# Sequence changes in a nanobody designed against an MmpS family membrane protein

The target is an MmpS family membrane protein from Streptomyces uncialis.

Target sequence: MPTAEVTYVVTGRGTAEITYRPEGGTGAATVVREAALPWRKSIRLPVGKSPTVAVVLGESGGRAACTVAVRGEHVQRATATGSYGRATCGGERLG

Starting nanobody, numbered sequentially along the chain: QVQLVESGGGLVQAGGSLRLSCAASGYTSSISGSGWFRQAPGKEREGVAAMWFGNGLTLYADSVKGRFTISRDKGKNTVYLQMDSLKPEDTATYYCAAMIDTRYSSQWSHWGQGTQVTVSS

All structures and binding effects described here are computed predictions, not experimental findings.

1. The first mutant combines T102S and Y104F in the binder's CDR3, where the backbones of Thr102 and Tyr104 hydrogen-bond to target Lys41 and Tyr20, respectively. Against the starting sequence, which serves as the working design, predicted binding is worse. Ser102 keeps its bond, but Phe104 only grazes target Tyr20 and Thr30, and binder Asp101 loses its salt bridge to target Lys41. Even these conservative changes may reposition the loop, and neither is kept.

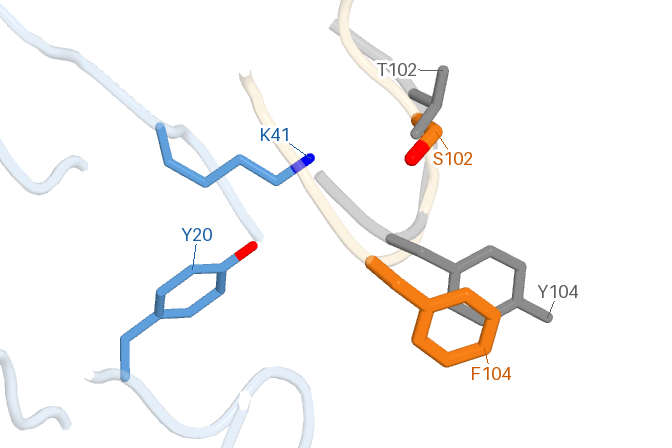
T102S and Y104F, with old side chains in gray, new ones in orange, and target Tyr20 and Lys41 in blue. Dashes in these pictures mark polar contacts in a single prediction; the text goes by what most predictions agree on, which may be fewer bonds.

2. S105N and S106R replace adjacent CDR3 serines. The Ser105 backbone bonds to target Lys41, while Ser106 lies against target Trp39 and Lys41 and hydrogen-bonds to Trp39 and the Arg40 backbone. Under these changes, modelled binding is far worse, and the working design stands. No reliable pose emerges. Arginine may be too bulky here, and it brings positive charge to an already basic strand.

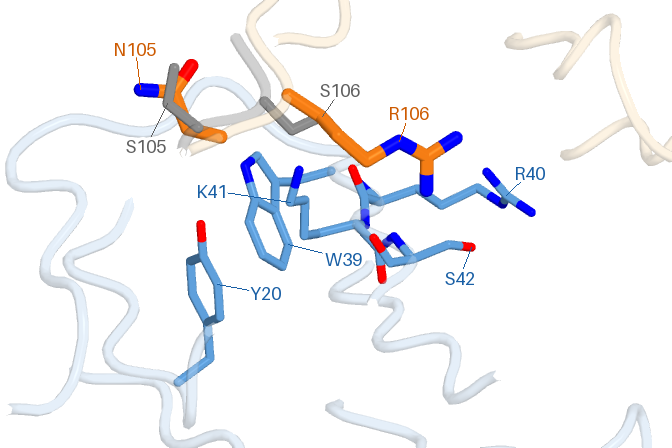
S105N and S106R, superimposed on the earlier pose, with target Tyr20, Trp39, Arg40, Lys41 and Ser42.

3. L57V shortens a CDR2 leucine that brushes target Val9 and Arg40, and S105A removes the hydroxyl of a serine whose backbone bonds to target Lys41. The pair is expected to weaken binding greatly and is dropped. The binder cannot be placed with confidence, so contacts do not reveal which change is responsible.

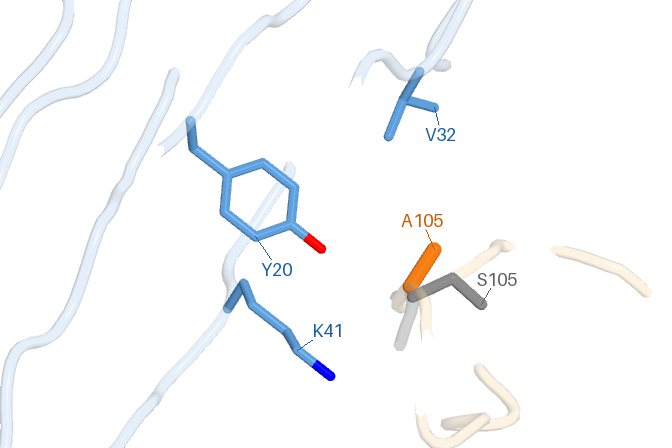
S105A with target Tyr20, Val32 and Lys41.

4. L57I and S105T put β-branched residues at the same binder positions, one near target Val9 and Arg40, the other bonded to target Lys41. Were the binder to take on both, the predicted result would be a large loss of binding, so neither is retained. The pose is again uncertain. Branching might constrain the loop, but that would not explain the earlier alanine mutant.

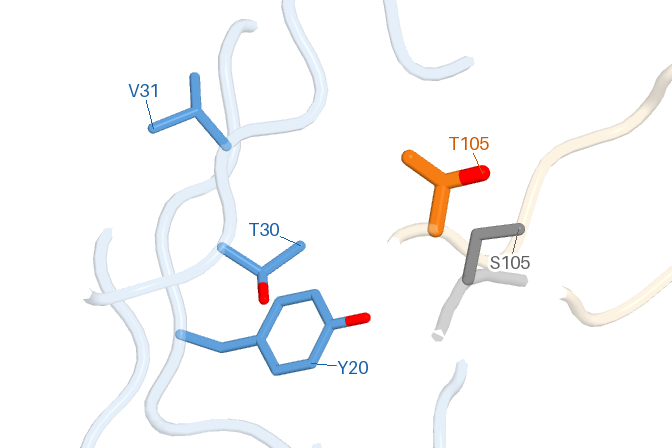
S105T with target Tyr20, Thr30 and Val31.

5. R103H and W108F both alter CDR3. Arg103 has only marginal contact with target Glu23 and Lys41, whereas Trp108 rests on target Ala36 and hydrogen-bonds to the backbone of Ala36 and Pro38. The mutant's computed affinity trails far behind that of the working design, which stays. No dependable pose results. Phenylalanine lacks the indole NH donor, a plausible cause, although the histidine may contribute.

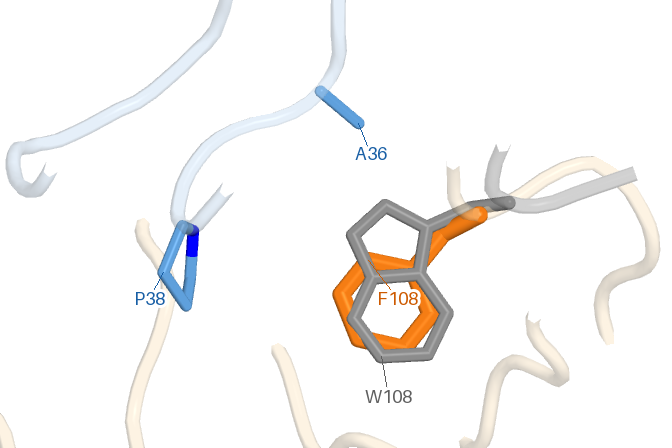
W108F with target Ala36 and Pro38.

6. L59M replaces a CDR2 leucine that sits against target Pro38, and D101V removes the aspartate paired with target Lys41. Relative to the working design, the combination is predicted to be highly detrimental, and it is discarded. The binding arrangement is unresolved, but valine cannot form a salt bridge, which may account for part of the loss.

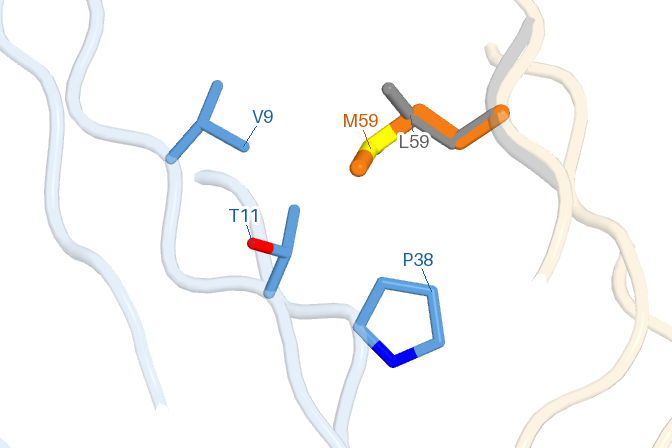
L59M, superimposed on the earlier pose, with target Val9, Thr11 and Pro38.

7. L57V returns alongside L59Y, replacing the leucines that skim target Val9 and Arg40 and contact target Pro38. Compared with the working design, predicted binding is better, and both changes carry forward. Val57 now packs against target Arg40, and Tyr59 spans target Thr11 and Pro38. The larger ring probably covers more of this surface, although the two contributions cannot be separated. Since valine is tolerated here, S105A becomes the likelier cause of the loss in mutant 3.

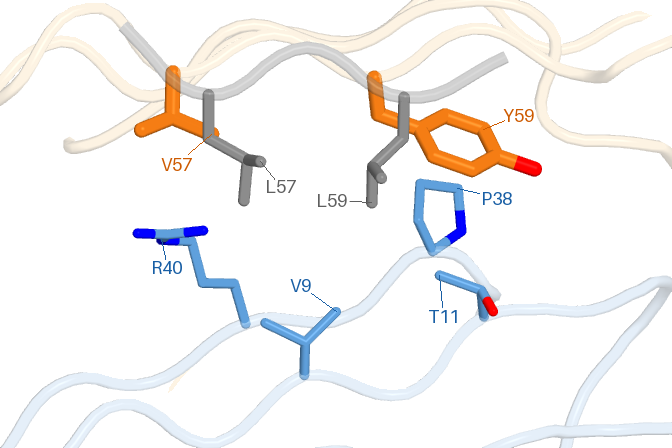
L57V and L59Y with target Val9, Thr11, Pro38 and Arg40.

8. S105F and S106D revisit the CDR3 serines. In the current working design, Ser105 only grazes target Tyr20 and Lys41, while Ser106 still engages target Trp39, Arg40 and Lys41. With these changes, modelled binding is worse, and they are not kept. Phe105 makes little contact. Asp106 retains the backbone bond to Trp39 and packing against Lys41, but loses the Trp39 packing and the Arg40 bond. Binder Met99 also leaves target Trp39, and binder Tyr104 loses its bond to target Tyr20. A carboxylate may be a poor substitute for a hydroxyl donor, even beside basic residues.

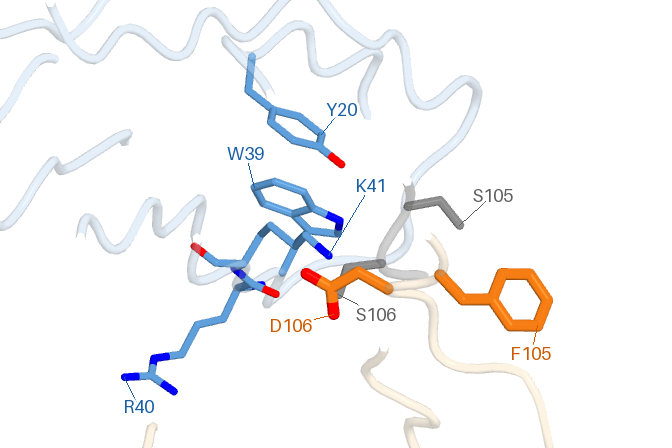
S105F and S106D with target Tyr20, Trp39, Arg40 and Lys41.

9. S105G strips the side chain from the serine near target Tyr20 and Lys41, and S106W enlarges the one bonded to target Trp39 and Arg40. Together they are expected to weaken binding sharply and are dropped. Gly105 makes only faint contact, while Trp106 lies across target Pro38, Trp39 and Arg40 and pairs its backbone with that of Arg40. Contacts appear at target Arg13, Tyr20 and Thr30, but binder Phe37, Trp52 and Met99 lose their packing against target Ala36, Pro38 and Trp39, respectively. The new contacts apparently cannot compensate for this hydrophobic packing.

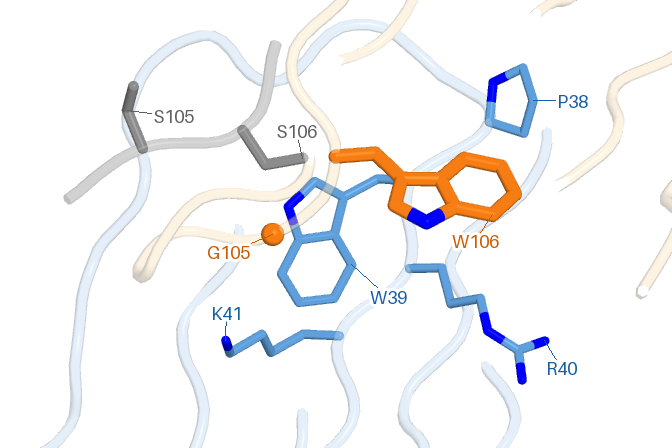
S105G and S106W with target Pro38, Trp39, Arg40 and Lys41, the old binder superimposed on the new pose.

10. D101I replaces the salt-bridge partner of target Lys41, and S105A alters the serine lightly touching target Tyr20 and Lys41. Adopting both is predicted to bring a large loss of binding, so the working design remains. No trustworthy pose is obtained. Loss of the charge pair, a loop preference for serine, or both could be responsible.

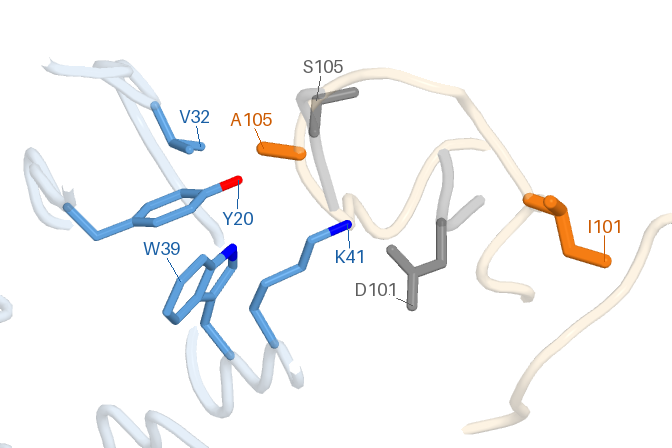
D101I and S105A with target Tyr20, Val32, Trp39 and Lys41.

11. W52T removes a CDR2 ring lying against target Pro38 and Arg40, while S106W replaces the serine engaging target Trp39 through Lys41. Predicted affinity falls far short of the working design's, and neither change is retained. Thr52 has no stable contact, and the binder shifts, with Trp106 now against Pro38 and Arg40. It gains contacts at target Arg13, Gly14 and Ser42, but binder Met99 leaves target Trp39, and binder Asp101 and Thr102 release target Lys41. Moving the bulk from CDR2 to CDR3 seems to pull the interface out of register.

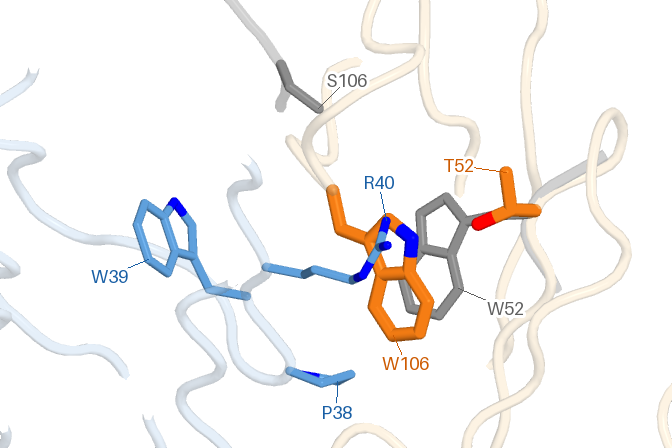
W52T and S106W with target Pro38, Trp39 and Arg40, the old binder superimposed on the new pose.

12. N55E puts an acid in CDR2, where Asn55 scarcely reaches target Arg40, and S106T adds a methyl group to the serine on target Trp39 through Lys41. The pair is predicted to benefit binding, and this mutant becomes the working design. Glu55 packs and forms a salt bridge with target Arg40 and hydrogen-bonds to target Ser42, despite the like charge of nearby target Glu5. Thr106 preserves the packing and the Trp39 bond, and bonds to Lys41 instead of the Arg40 backbone. The new interactions probably outweigh the loss of binder Tyr104's bond to target Tyr20.

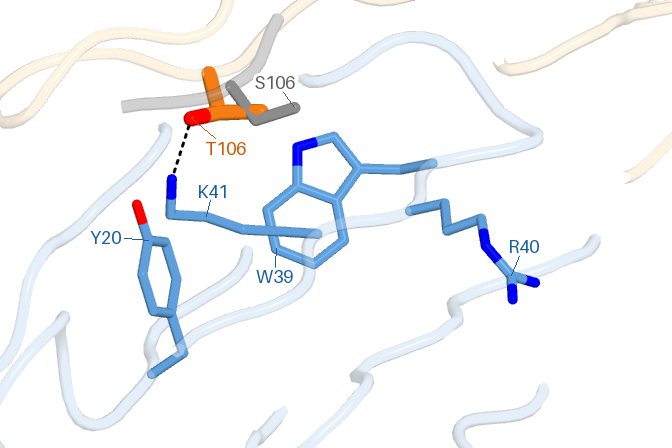
S106T with target Tyr20, Trp39, Arg40 and Lys41.

13. V57I lengthens the valine against target Arg40, and D101Y replaces the aspartate paired with target Lys41. Against the working design, predicted binding is far worse, and the changes are discarded. The pose is undetermined, as with the earlier Asp101 replacements, which suggests that the missing charge matters.

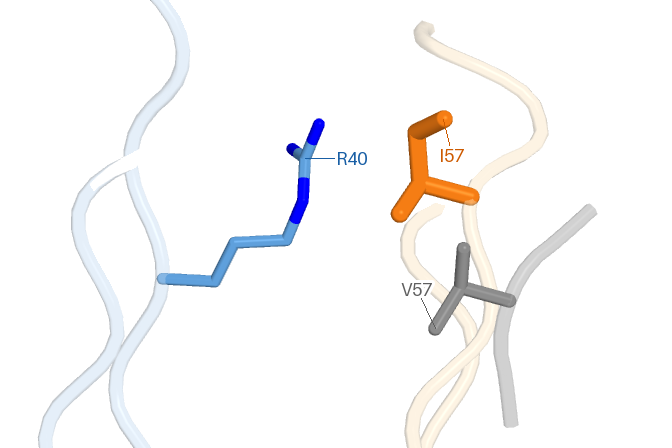
V57I with target Arg40.

14. M99F replaces a CDR3 methionine resting on target Trp39, and T106S reverts the threonine that packs and bonds with target Trp39 and Lys41. Under these changes, modelled binding is essentially unaffected, and the working design stays. Phe99 still contacts Trp39, and Ser106 keeps both hydrogen bonds with less packing. Both positions appear to tolerate similar chemistry, although opposing effects could cancel.

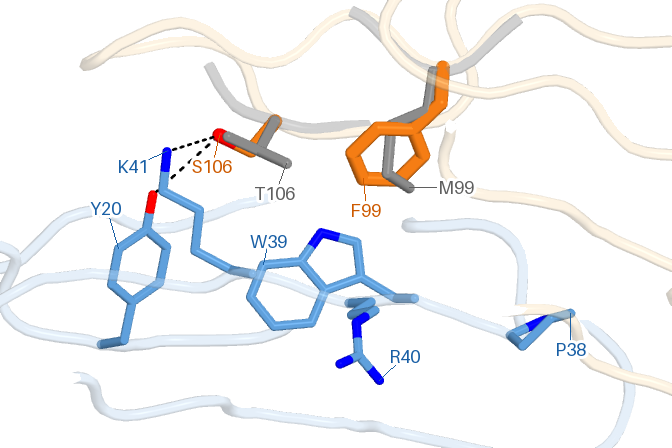
M99F and T106S with target Tyr20, Pro38, Trp39, Arg40 and Lys41.

15. W52F shrinks the ring covering target Pro38 and Arg40, and T106N replaces the threonine on target Trp39 and Lys41. The changes are expected to weaken binding greatly and are not kept. Phe52 reaches only Arg40. Asn106 bonds to the Arg40 backbone but loses the Trp39 packing and the Lys41 hydrogen bond, and binder Glu55 no longer bonds to target Ser42. Reduced coverage of target Pro38 and Trp39 is a likely cause.

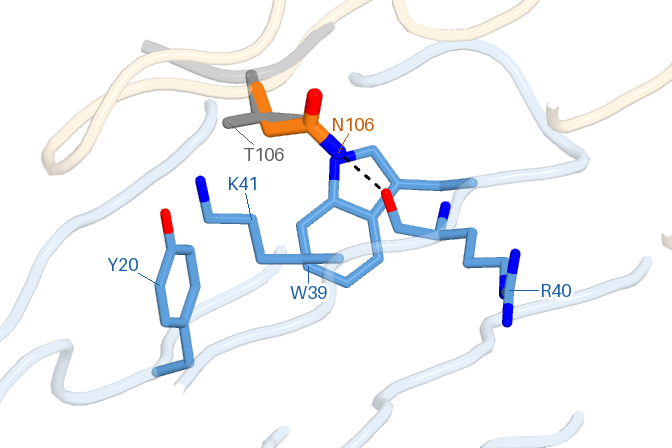
T106N with target Tyr20, Trp39, Arg40 and Lys41.

16. Y59L reverts the tyrosine spanning target Thr11 and Pro38, and D101N neutralizes the partner of target Lys41. Were both adopted, the predicted result would be a large loss of binding, so the working design stands. The complex cannot be modelled confidently. Leucine supports a pose in the starting design and asparagine nearly matches aspartate in shape, so the lost charge is the stronger suspect.

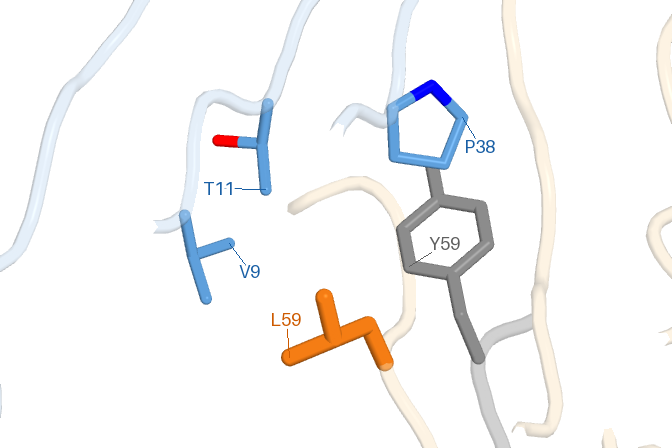
Y59L with target Val9, Thr11 and Pro38.

The best design overall is mutant 12, carrying N55E, L57V, L59Y and S106T. It is predicted to bind far better than the starting nanobody, with a confidently modelled interface.

Final sequence: QVQLVESGGGLVQAGGSLRLSCAASGYTSSISGSGWFRQAPGKEREGVAAMWFGEGVTYYADSVKGRFTISRDKGKNTVYLQMDSLKPEDTATYYCAAMIDTRYSTQWSHWGQGTQVTVSS

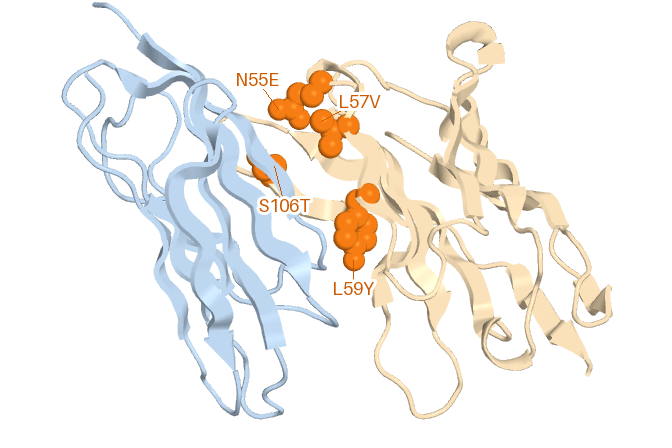
The final complex, with the target in pale blue, the binder in pale orange and side chains that differ from the start as orange spheres.

The predictions favor a binder that covers target Ala36 through Lys41 and supplies an acidic partner for each basic residue there: Glu55 for target Arg40 and Asp101 for target Lys41. Hydrophobic coverage comes from binder Phe37, Trp108 and Trp111 at target Ala36, binder Trp52 and Tyr59 at target Pro38, binder Val57 at target Arg40, and methionine or phenylalanine at binder position 99 against target Trp39. Binder position 106 suits a small hydroxyl side chain, threonine or serine. The predictions disfavor uncharged replacements for Asp101, smaller residues in place of Trp52 or Trp108, bulky, charged or amide side chains at 106, and every tested replacement of Ser105, whose light contacts do not explain its apparent sensitivity. Because all changes come in pairs, each single-position preference remains an inference.